Side-chain replacements in a minibinder against a DUF3987 domain-containing protein

The target is a DUF3987 domain-containing protein from Microbacteriaceae.

Target sequence: MGAQLVGKAFLFAAENELKANELRLLIWMSLKAMDQDKPPRYFAAREESAYGLGRLVPDEPQPFDANAAEATLDREAAFQRVKIATQGLVKSGAIERTRRGQAGNRAEYVLRFGKVA

Starting binder sequence: RSVRAFYEFLQALKEIAKTSDPNARELARHLLEAAEEFLREARKKSSKGEEKLFEWFFGKFAEHVLQFLDGMDDDDDVSVFNAILRAIAEFIRQ

In silico complex, binder last:
């Protein structure tokens, strides 16, 4: 666990205007980052990042499930929360996306905490 | 060494707990309760294992902050907590 990274997240939040969801996600990323890398990197599925924001994401519904439409909407809402928080963290300079997500590969983020590359 | 840093952290939290902002005051009081638990555990232990105790405290502290943020609206600005966030960051640095 990256205790030093979480400390940097708190310092960054104290010196920048972050939304609650942005800080929550940044703390989560700091806890999960691959800290042997320099700089630290974060890889996660959308479901894992949504969990870090405090939302348990329903399993992908089966087509004939009576709750399929509701489950789909719940999943999409959770992923939108992740997208919004991630975009805010990139804009503030807390993280940098270094690889776009695509089939077989997850998006990669570097934890910058406001430092220039 | 860490005794002085922890004392300064406690004084910062106590000062914030006197603020008129109810949200910052509530978070500061919650963190003070966690700090009191840390003091009880630290007084039970010798200097050996101090690094493990710090990791334990930091984990508990992060849990309290995450729980508090979970109760906020996504769009709420956390800048009202800047004094608390600075106190946390300074304690970790030391």
């Amino acid at each position: 666990m990256g205790a030093q990274l979480v400390g940097k997240a708190f310092l960054f939040a104290a010196e920048n205007e972050l939304k609650a969801n942005e800080l929550r996600l940044l703390i989560w990323m700091s806890l999960k980052a691959m800290d042997q890398d320099k700089p630290p990197r974060y890889f996660a599925a959308r479901e894992e990042s949504a969990y870090g924001l405090g939302r348990l994401v329903p399993d992908e519904p089966q087509p004939f499930d009576a709750n399929a439409a509701e489950a789909t909407l719940d999943r999409e809402a959770a992923f939108q929360r992740v997208k919004i928080a991630t975009q805010g963290l990139v804009k503030s300079g807390a993280i940098e996306r270094t690889r776009r997500g695509q089939a077989g590969n997850r998006a990669e983020y570097v934890l910058r905490f406001g430092k220039v590359a | 060494r860490s005794v002085r840093a922890f004392y300064e952290f406690l004084q910062a939290l106590k000062e914030i707990a006197k603020t008129s902002d109810p949200n910052a005051r509530e978070l500061a009081r919650h963190l003070l309760e966690a700090a009191e638990e840390f003091l009880r555990e630290a007084r039970k232990k010798s200097s050996k294992g101090e690094e493990k105790l710090f990791e334990w405290f930091f984990g508990k502290f992060a849990e309290h902050v995450l729980q508090f943020l979970d109760g906020m609206d996504d769009d709420d600005d956390v800048s009202v907590f800047n004094a608390i966030l600075r106190a946390i960051a300074e304690f970790i640095r030391q």

All structures and effects on binding described here are computational predictions, not measurements.

Mutant 1. Changing the binder's Gln67 to Asp, Leu69 to Gln and Asp70 to Ser is predicted to weaken binding. In the current lead, the starting design, Leu69 of helix 3 packs against target Leu23 and Arg24. Asp70 also rests on Arg24, while Gln67 only grazes it. The mutant has no reliable docked structure, possibly because it gives up a hydrophobic contact.

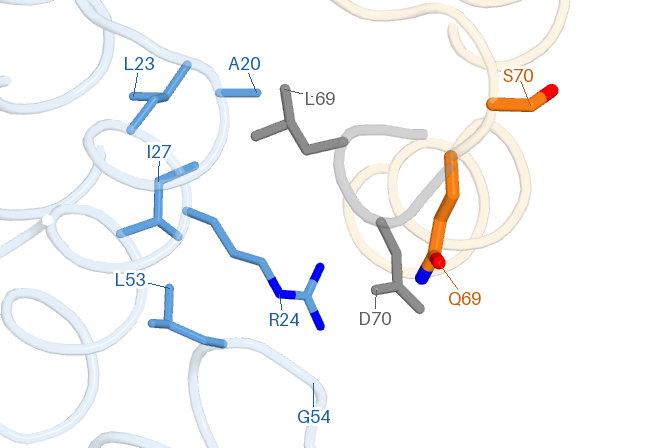
Leu69 to Gln and Asp70 to Ser, overlaid on the earlier pose near target Leu23 and Arg24, with old side chains gray, new ones orange and target residues blue. Throughout, dashed lines are the polar contacts of just the one model drawn; the text follows the consensus of the predictions, so the two can differ.

Mutant 2. Replacing Asp70 with Glu, Asp74 with Glu and Asp76 with Phe makes the binder bind worse in the model. All three lie in the loop before helix 4. Asp74 and Asp76 form backbone hydrogen bonds with target Ala20, and Asp74 also engages target Asn21 and pairs with Arg81. Charge is conserved at 70 and 74, yet the mutant cannot be placed with certainty.

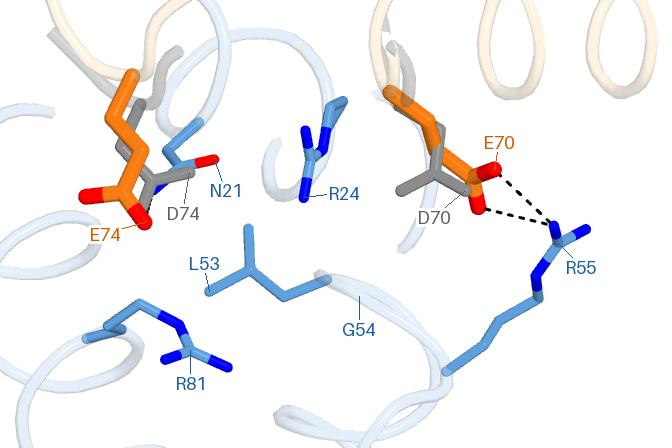
Asp74 to Glu and Asp70 to Glu, with target Asn21, Arg24 and Arg81.

Mutant 3. Leu66 to Glu, Asp74 to Asn and Arg86 to Leu give a computed loss in affinity. Leu66 lies against target Arg24 and Ile27, whereas Arg86 of helix 4 only brushes target Ala14. The new complex is uncertain, but burying a carboxylate beside isoleucine would be costly, and Asn74 cannot form a salt bridge.

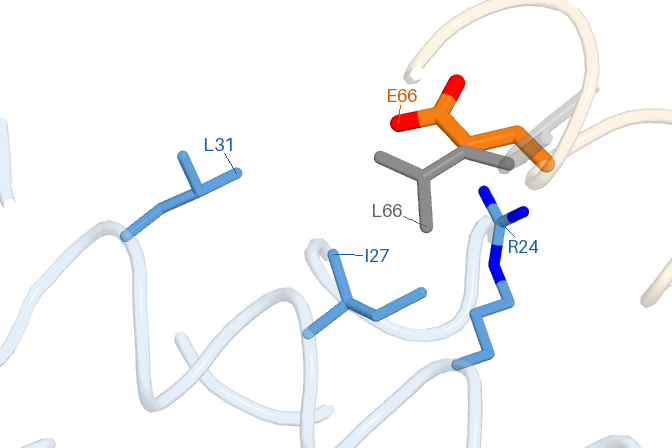
Leu66 to Glu, overlaid on the earlier pose beside target Arg24, Ile27 and Leu31.

Mutant 4. If Val78 is changed to Tyr and Leu85 to Val, predicted binding goes down. Loop residue Val78 nestles among target Leu18, Ala20 and Leu23, and Leu85 of helix 4 covers target Ala13 and Ala14. No dependable pose emerges. Tyrosine may crowd the first site, or valine may fall short of the second.

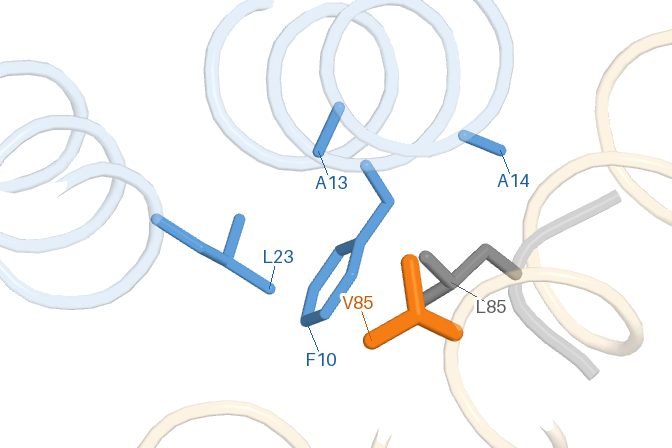
Leu85 to Val, with target Phe10, Ala13, Ala14 and Leu23.

Mutant 5. The combination of Phe58 to Tyr, Leu66 to Gln and Met72 to Ile is modelled as affinity-lowering. Phe58 of helix 3 makes only marginal contact with target Ala3, and Met72 in the loop rests on target Ala20. The mutant's position is unresolved, although lost hydrophobic packing at 66 is a plausible contributor.

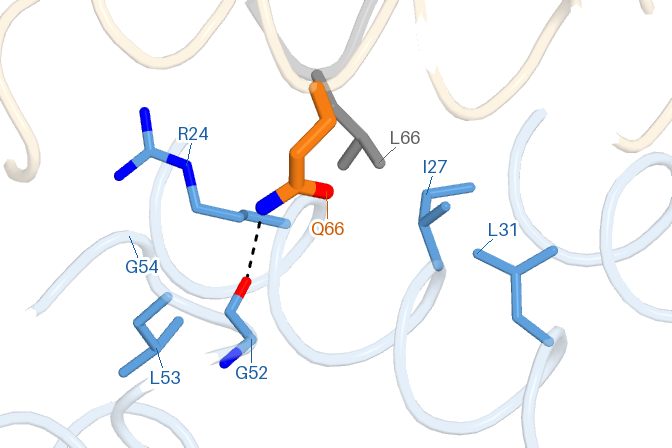
Leu66 to Gln, with target Arg24, Ile27 and Leu31.

Mutant 6. Asp74 to Ser with Leu85 to Val probably impairs binding, according to the prediction. Serine cannot preserve the salt bridge to target Arg81, and valine has less reach toward target Ala13 and Ala14. With no trustworthy pose, the two effects cannot be separated.

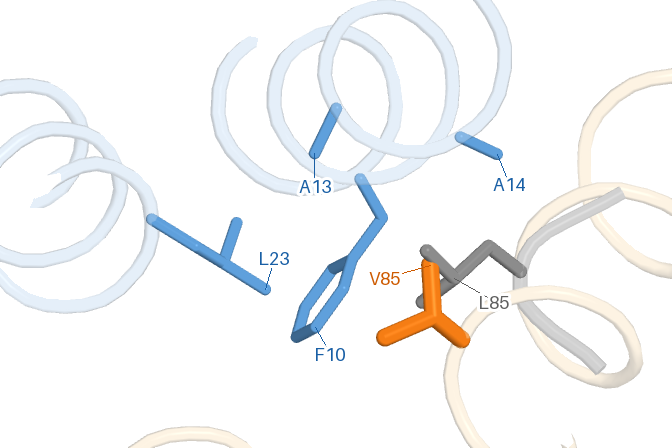
Leu85 to Val, beside target Ala13 and Ala14.

Mutant 7. Changing Met72 to Leu, Asp76 to Glu and Arg86 to Glu is expected to leave an about equally good binder. Leu72 still packs on target Ala20, and Glu76 keeps the main-chain hydrogen bond to it, a bond that needs no particular side chain. Position 86 remains peripheral. Binder Ala62 gains contact with target Leu31 and Asp74 pairs with target Arg24, without net benefit. The current lead is unchanged.

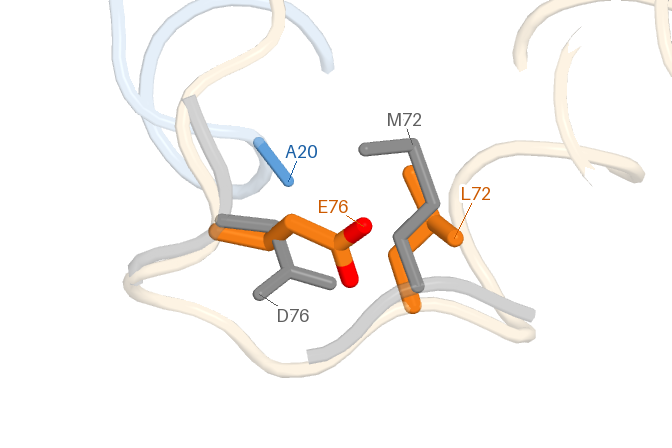
Asp76 to Glu and Met72 to Leu, with target Ala20.

Mutant 8. Replacing Ser47 with Gly, Phe58 with Tyr and Gly59 with Val makes the binder bind better in the model. Loop position 47 has no persistent target contact either way. Tyr58 lightly touches target Ala3, Gln4, Val6 and Phe10. Where glycine made no lasting contact, Val59 packs against target Met1, Ala3 and Leu31. Binder Glu55 gains a hydrogen bond to target Gln4, and Ala62 meets target Phe10, although Leu66 loses its backbone bond to target Arg24. The added nonpolar packing is a likely explanation, but no replacement is tested alone. This mutant becomes the current lead.

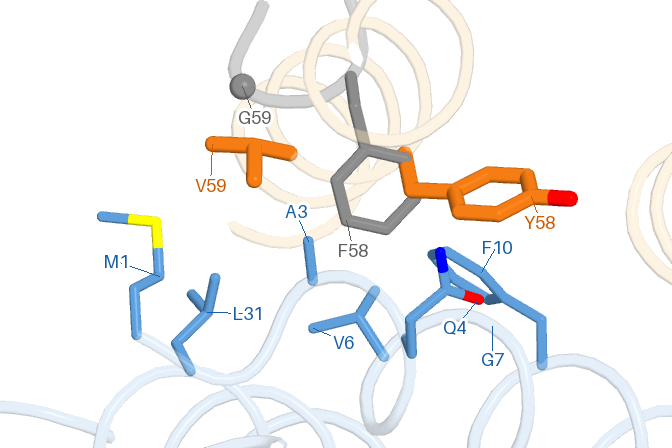
Phe58 to Tyr and Gly59 to Val, with target Met1, Ala3, Phe10 and Leu31.

Mutant 9. Tyr58 to Asn, Asp74 to Arg and Ile92 to Phe give a large computed loss in affinity, and the docking becomes uncertain. Arginine puts a positive charge where Asp74 pairs with target Arg81. Ile92 of helix 4 sits over target Gly7, where an aromatic ring may not fit, and Asn58 gives up the ring near target Phe10.

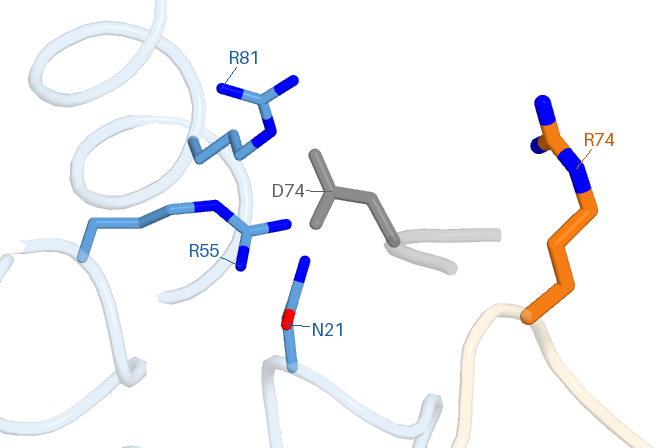
Asp74 to Arg, overlaid on the earlier pose near target Asn21, Arg55 and Arg81.

Mutant 10. If Glu55 is changed to Arg and Asp74 to Asn, predicted binding falls sharply. Glu55 of helix 3 contacts target Ala3 and Gln4 but lies near the like-charged target Asp35. Arginine might relieve that repulsion, yet no convincing complex forms. Losing the Gln4 hydrogen bond or the charge at 74 could outweigh any benefit.

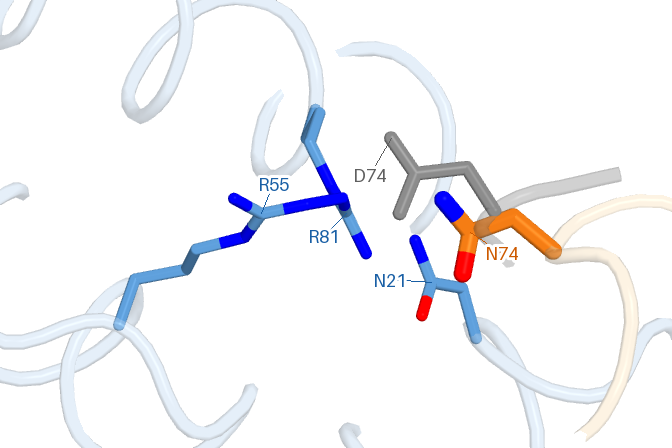
Asp74 to Asn, with target Asn21, Arg55 and Arg81.

Mutant 11. Asp70 to Arg with Ala89 to Trp is modelled as strongly affinity-lowering. In the current lead, Asp70 forms a salt bridge with target Arg24, and Ala89 of helix 4 lies against target Leu11. The mutant lacks a settled pose, consistent with charge repulsion at the first site, crowding at the second, or both.

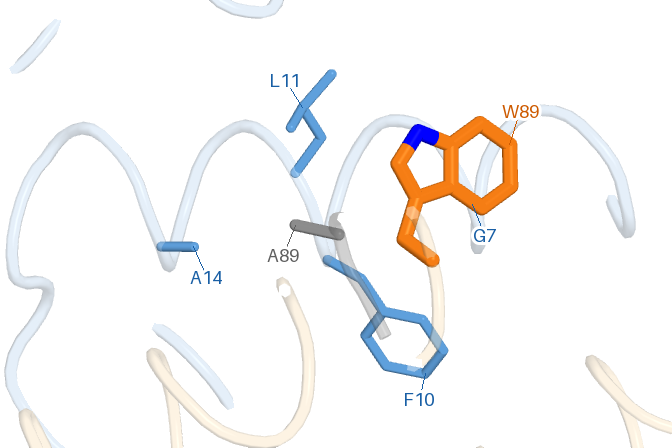
Ala89 to Trp, with target Gly7, Phe10, Leu11 and Ala14.

Mutant 12. Glu55 to Asp with Phe61 to Arg is predicted to impair binding severely, leaving no reliable pose. Phe61 of helix 3 packs against target Phe10, a nonpolar partner poorly matched by a charged group. The shorter Asp55 may also fail to reach target Gln4.

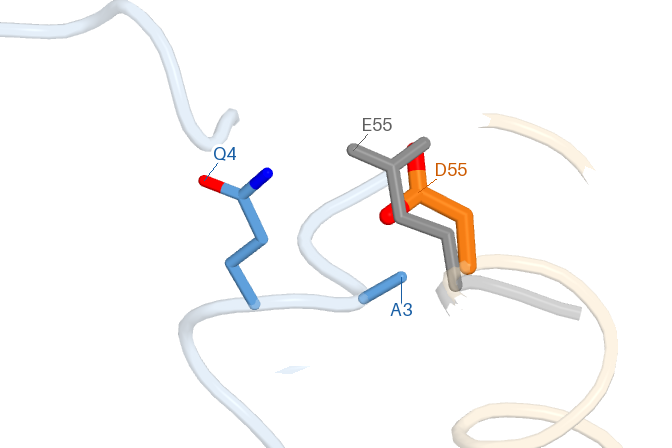
Glu55 to Asp, with target Ala3 and Gln4.

Mutant 13. Changing Ala12 to Val and Leu66 to Gln is expected to leave a weaker binder. Position 12 in helix 1 stays off the interface. Gln66 retains contact with target Ile27 but trades packing on Arg24 for a hydrogen bond to its backbone. Binder Glu55 also loses its bond to target Gln4. As in mutants 3 and 5, the result suggests that position 66 prefers a hydrophobic residue.

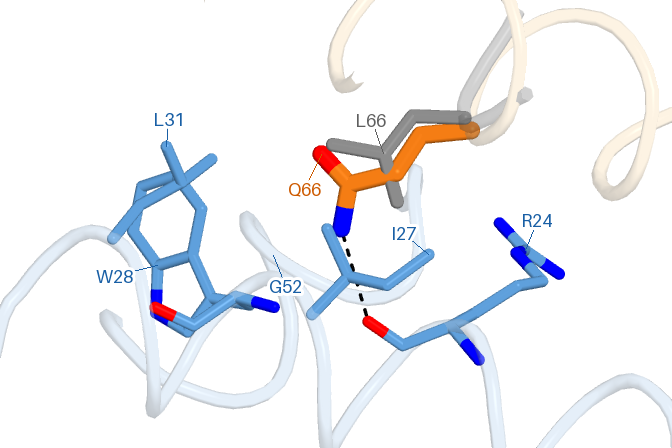
Leu66 to Gln, with target Arg24, Ile27, Trp28 and Leu31.

Mutant 14. Replacing both Val65 and Leu85 with Tyr makes the binder bind far worse in the model. Val65 of helix 3 packs against target Phe10 and Ile27, while Leu85 now only skims target Phe10, Ala13, Ala14 and Leu23. The mutant cannot be docked reliably, perhaps because the bulky rings hold the helices apart.

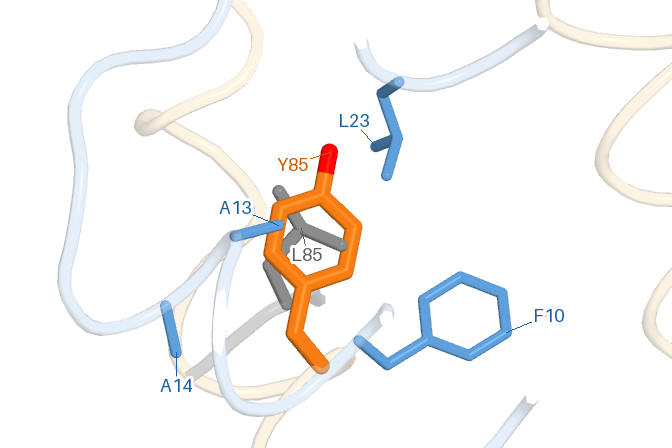
Leu85 to Tyr, with target Phe10, Ala13, Ala14 and Leu23.

Mutant 15. Val78 to Phe and Ile92 to Trp give a large computed loss in affinity. The original residues rest on target Ala20 and Gly7, respectively, whose tiny side chains allow close approach. Aromatic rings may obstruct that approach, though the mutant's structure is too uncertain to show it.

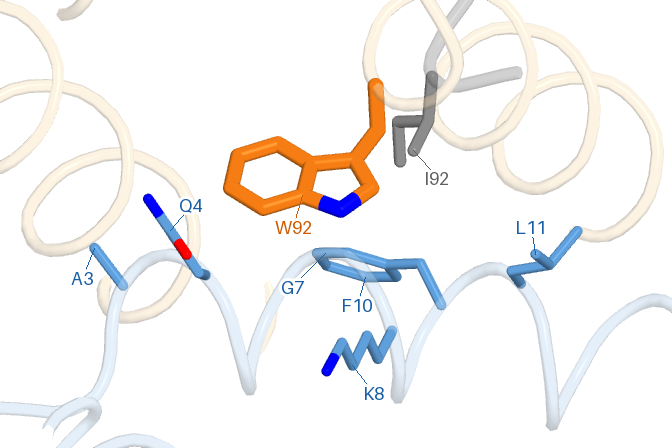
Ile92 to Trp, with target Gln4, Gly7, Phe10 and Leu11.

Mutant 16. If both Val78 and Phe81 are changed to Leu, predicted binding rises markedly. Leu78 still rests on target Ala20, and Leu81 of helix 4 still packs against target Leu23, while binder Val65 loses contact with target Phe10. These contacts do not explain the gain, although the leucines may simply fit more snugly. This mutant becomes the current lead.

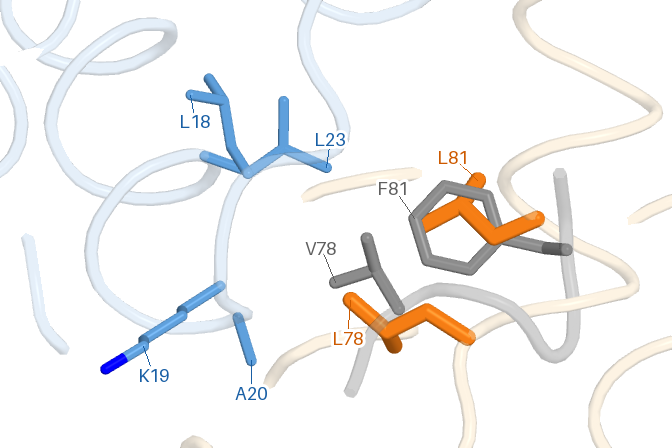
Val78 to Leu and Phe81 to Leu, with target Leu18, Lys19, Ala20 and Leu23.

Mutant 17. Phe61 to Trp with Ile92 to Val is modelled as strongly affinity-lowering. Trp61 keeps the contact with target Phe10, but the shorter Val92 loses it and touches only Gly7. New contacts from binder Val65 to target Phe10 and from Leu78 to target Lys19 do not compensate. Poorer packing around Phe10 may be responsible.

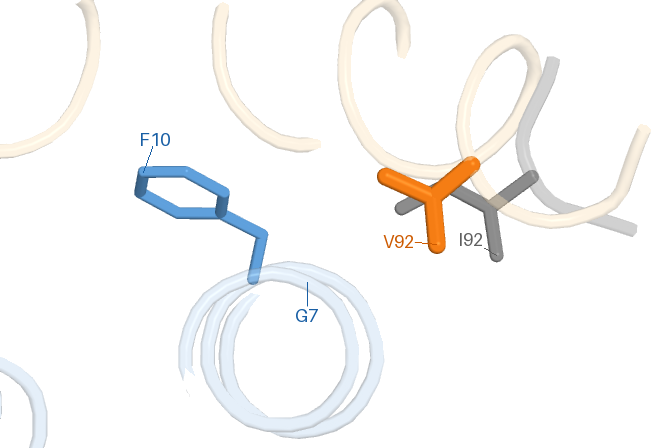
Ile92 to Val, with target Gly7 and Phe10.

The best design is mutant 16, predicted to bind far better than the start and with a confidently modelled interface. It carries Ser47 to Gly, Phe58 to Tyr, Gly59 to Val, Val78 to Leu and Phe81 to Leu.

Final binder sequence: RSVRAFYEFLQALKEIAKTSDPNARELARHLLEAAEEFLREARKKSGKGEEKLFEWFYVKFAEHVLQFLDGMDDDDDLSVLNAILRAIAEFIRQ

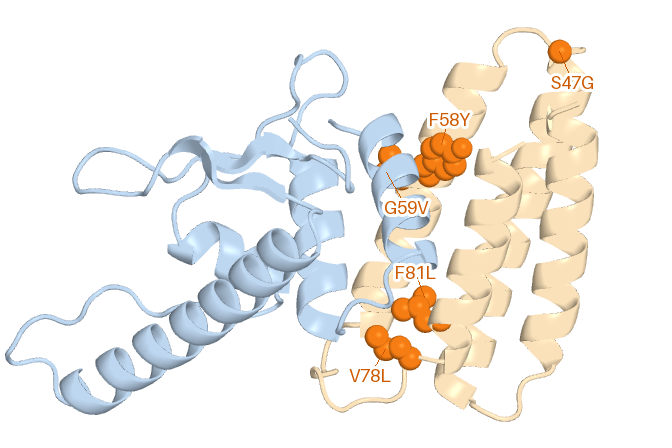
The final complex, with the target pale blue, the binder pale orange and side chains that differ from the start as orange spheres.

The predictions favor a closely fitted hydrophobic face on binder helices 3 and 4. Tyr58, Phe61, Ala62, Leu85, Ile88 and Ile92 surround target Phe10, and Val59 covers target Met1 and Ala3. Val65, Leu66 and Leu69 supply aliphatic packing along target Leu23, Arg24 and Ile27. Leucines at 78 and 81 meet target Ala20 and Leu23, and the small Ala89 accommodates target Leu11.

Around this core, the favored polar residues are Glu55 for target Gln4, Asp70 for target Arg24, and Asp74 for the backbone of target Ala20 and Asn21. Binder Arg86 and Arg93 pair with target Glu17 and Glu15 in the final model, although position 86 tolerated a charge reversal earlier.

The predictions argue against polar residues at 61, 66 and 69, aromatic rings at 65, 78, 85, 89 and 92, shortening Leu85 or Ile92, and replacing Glu55, Asp70 or Asp74. Because every mutant combines replacements, these preferences remain inferences.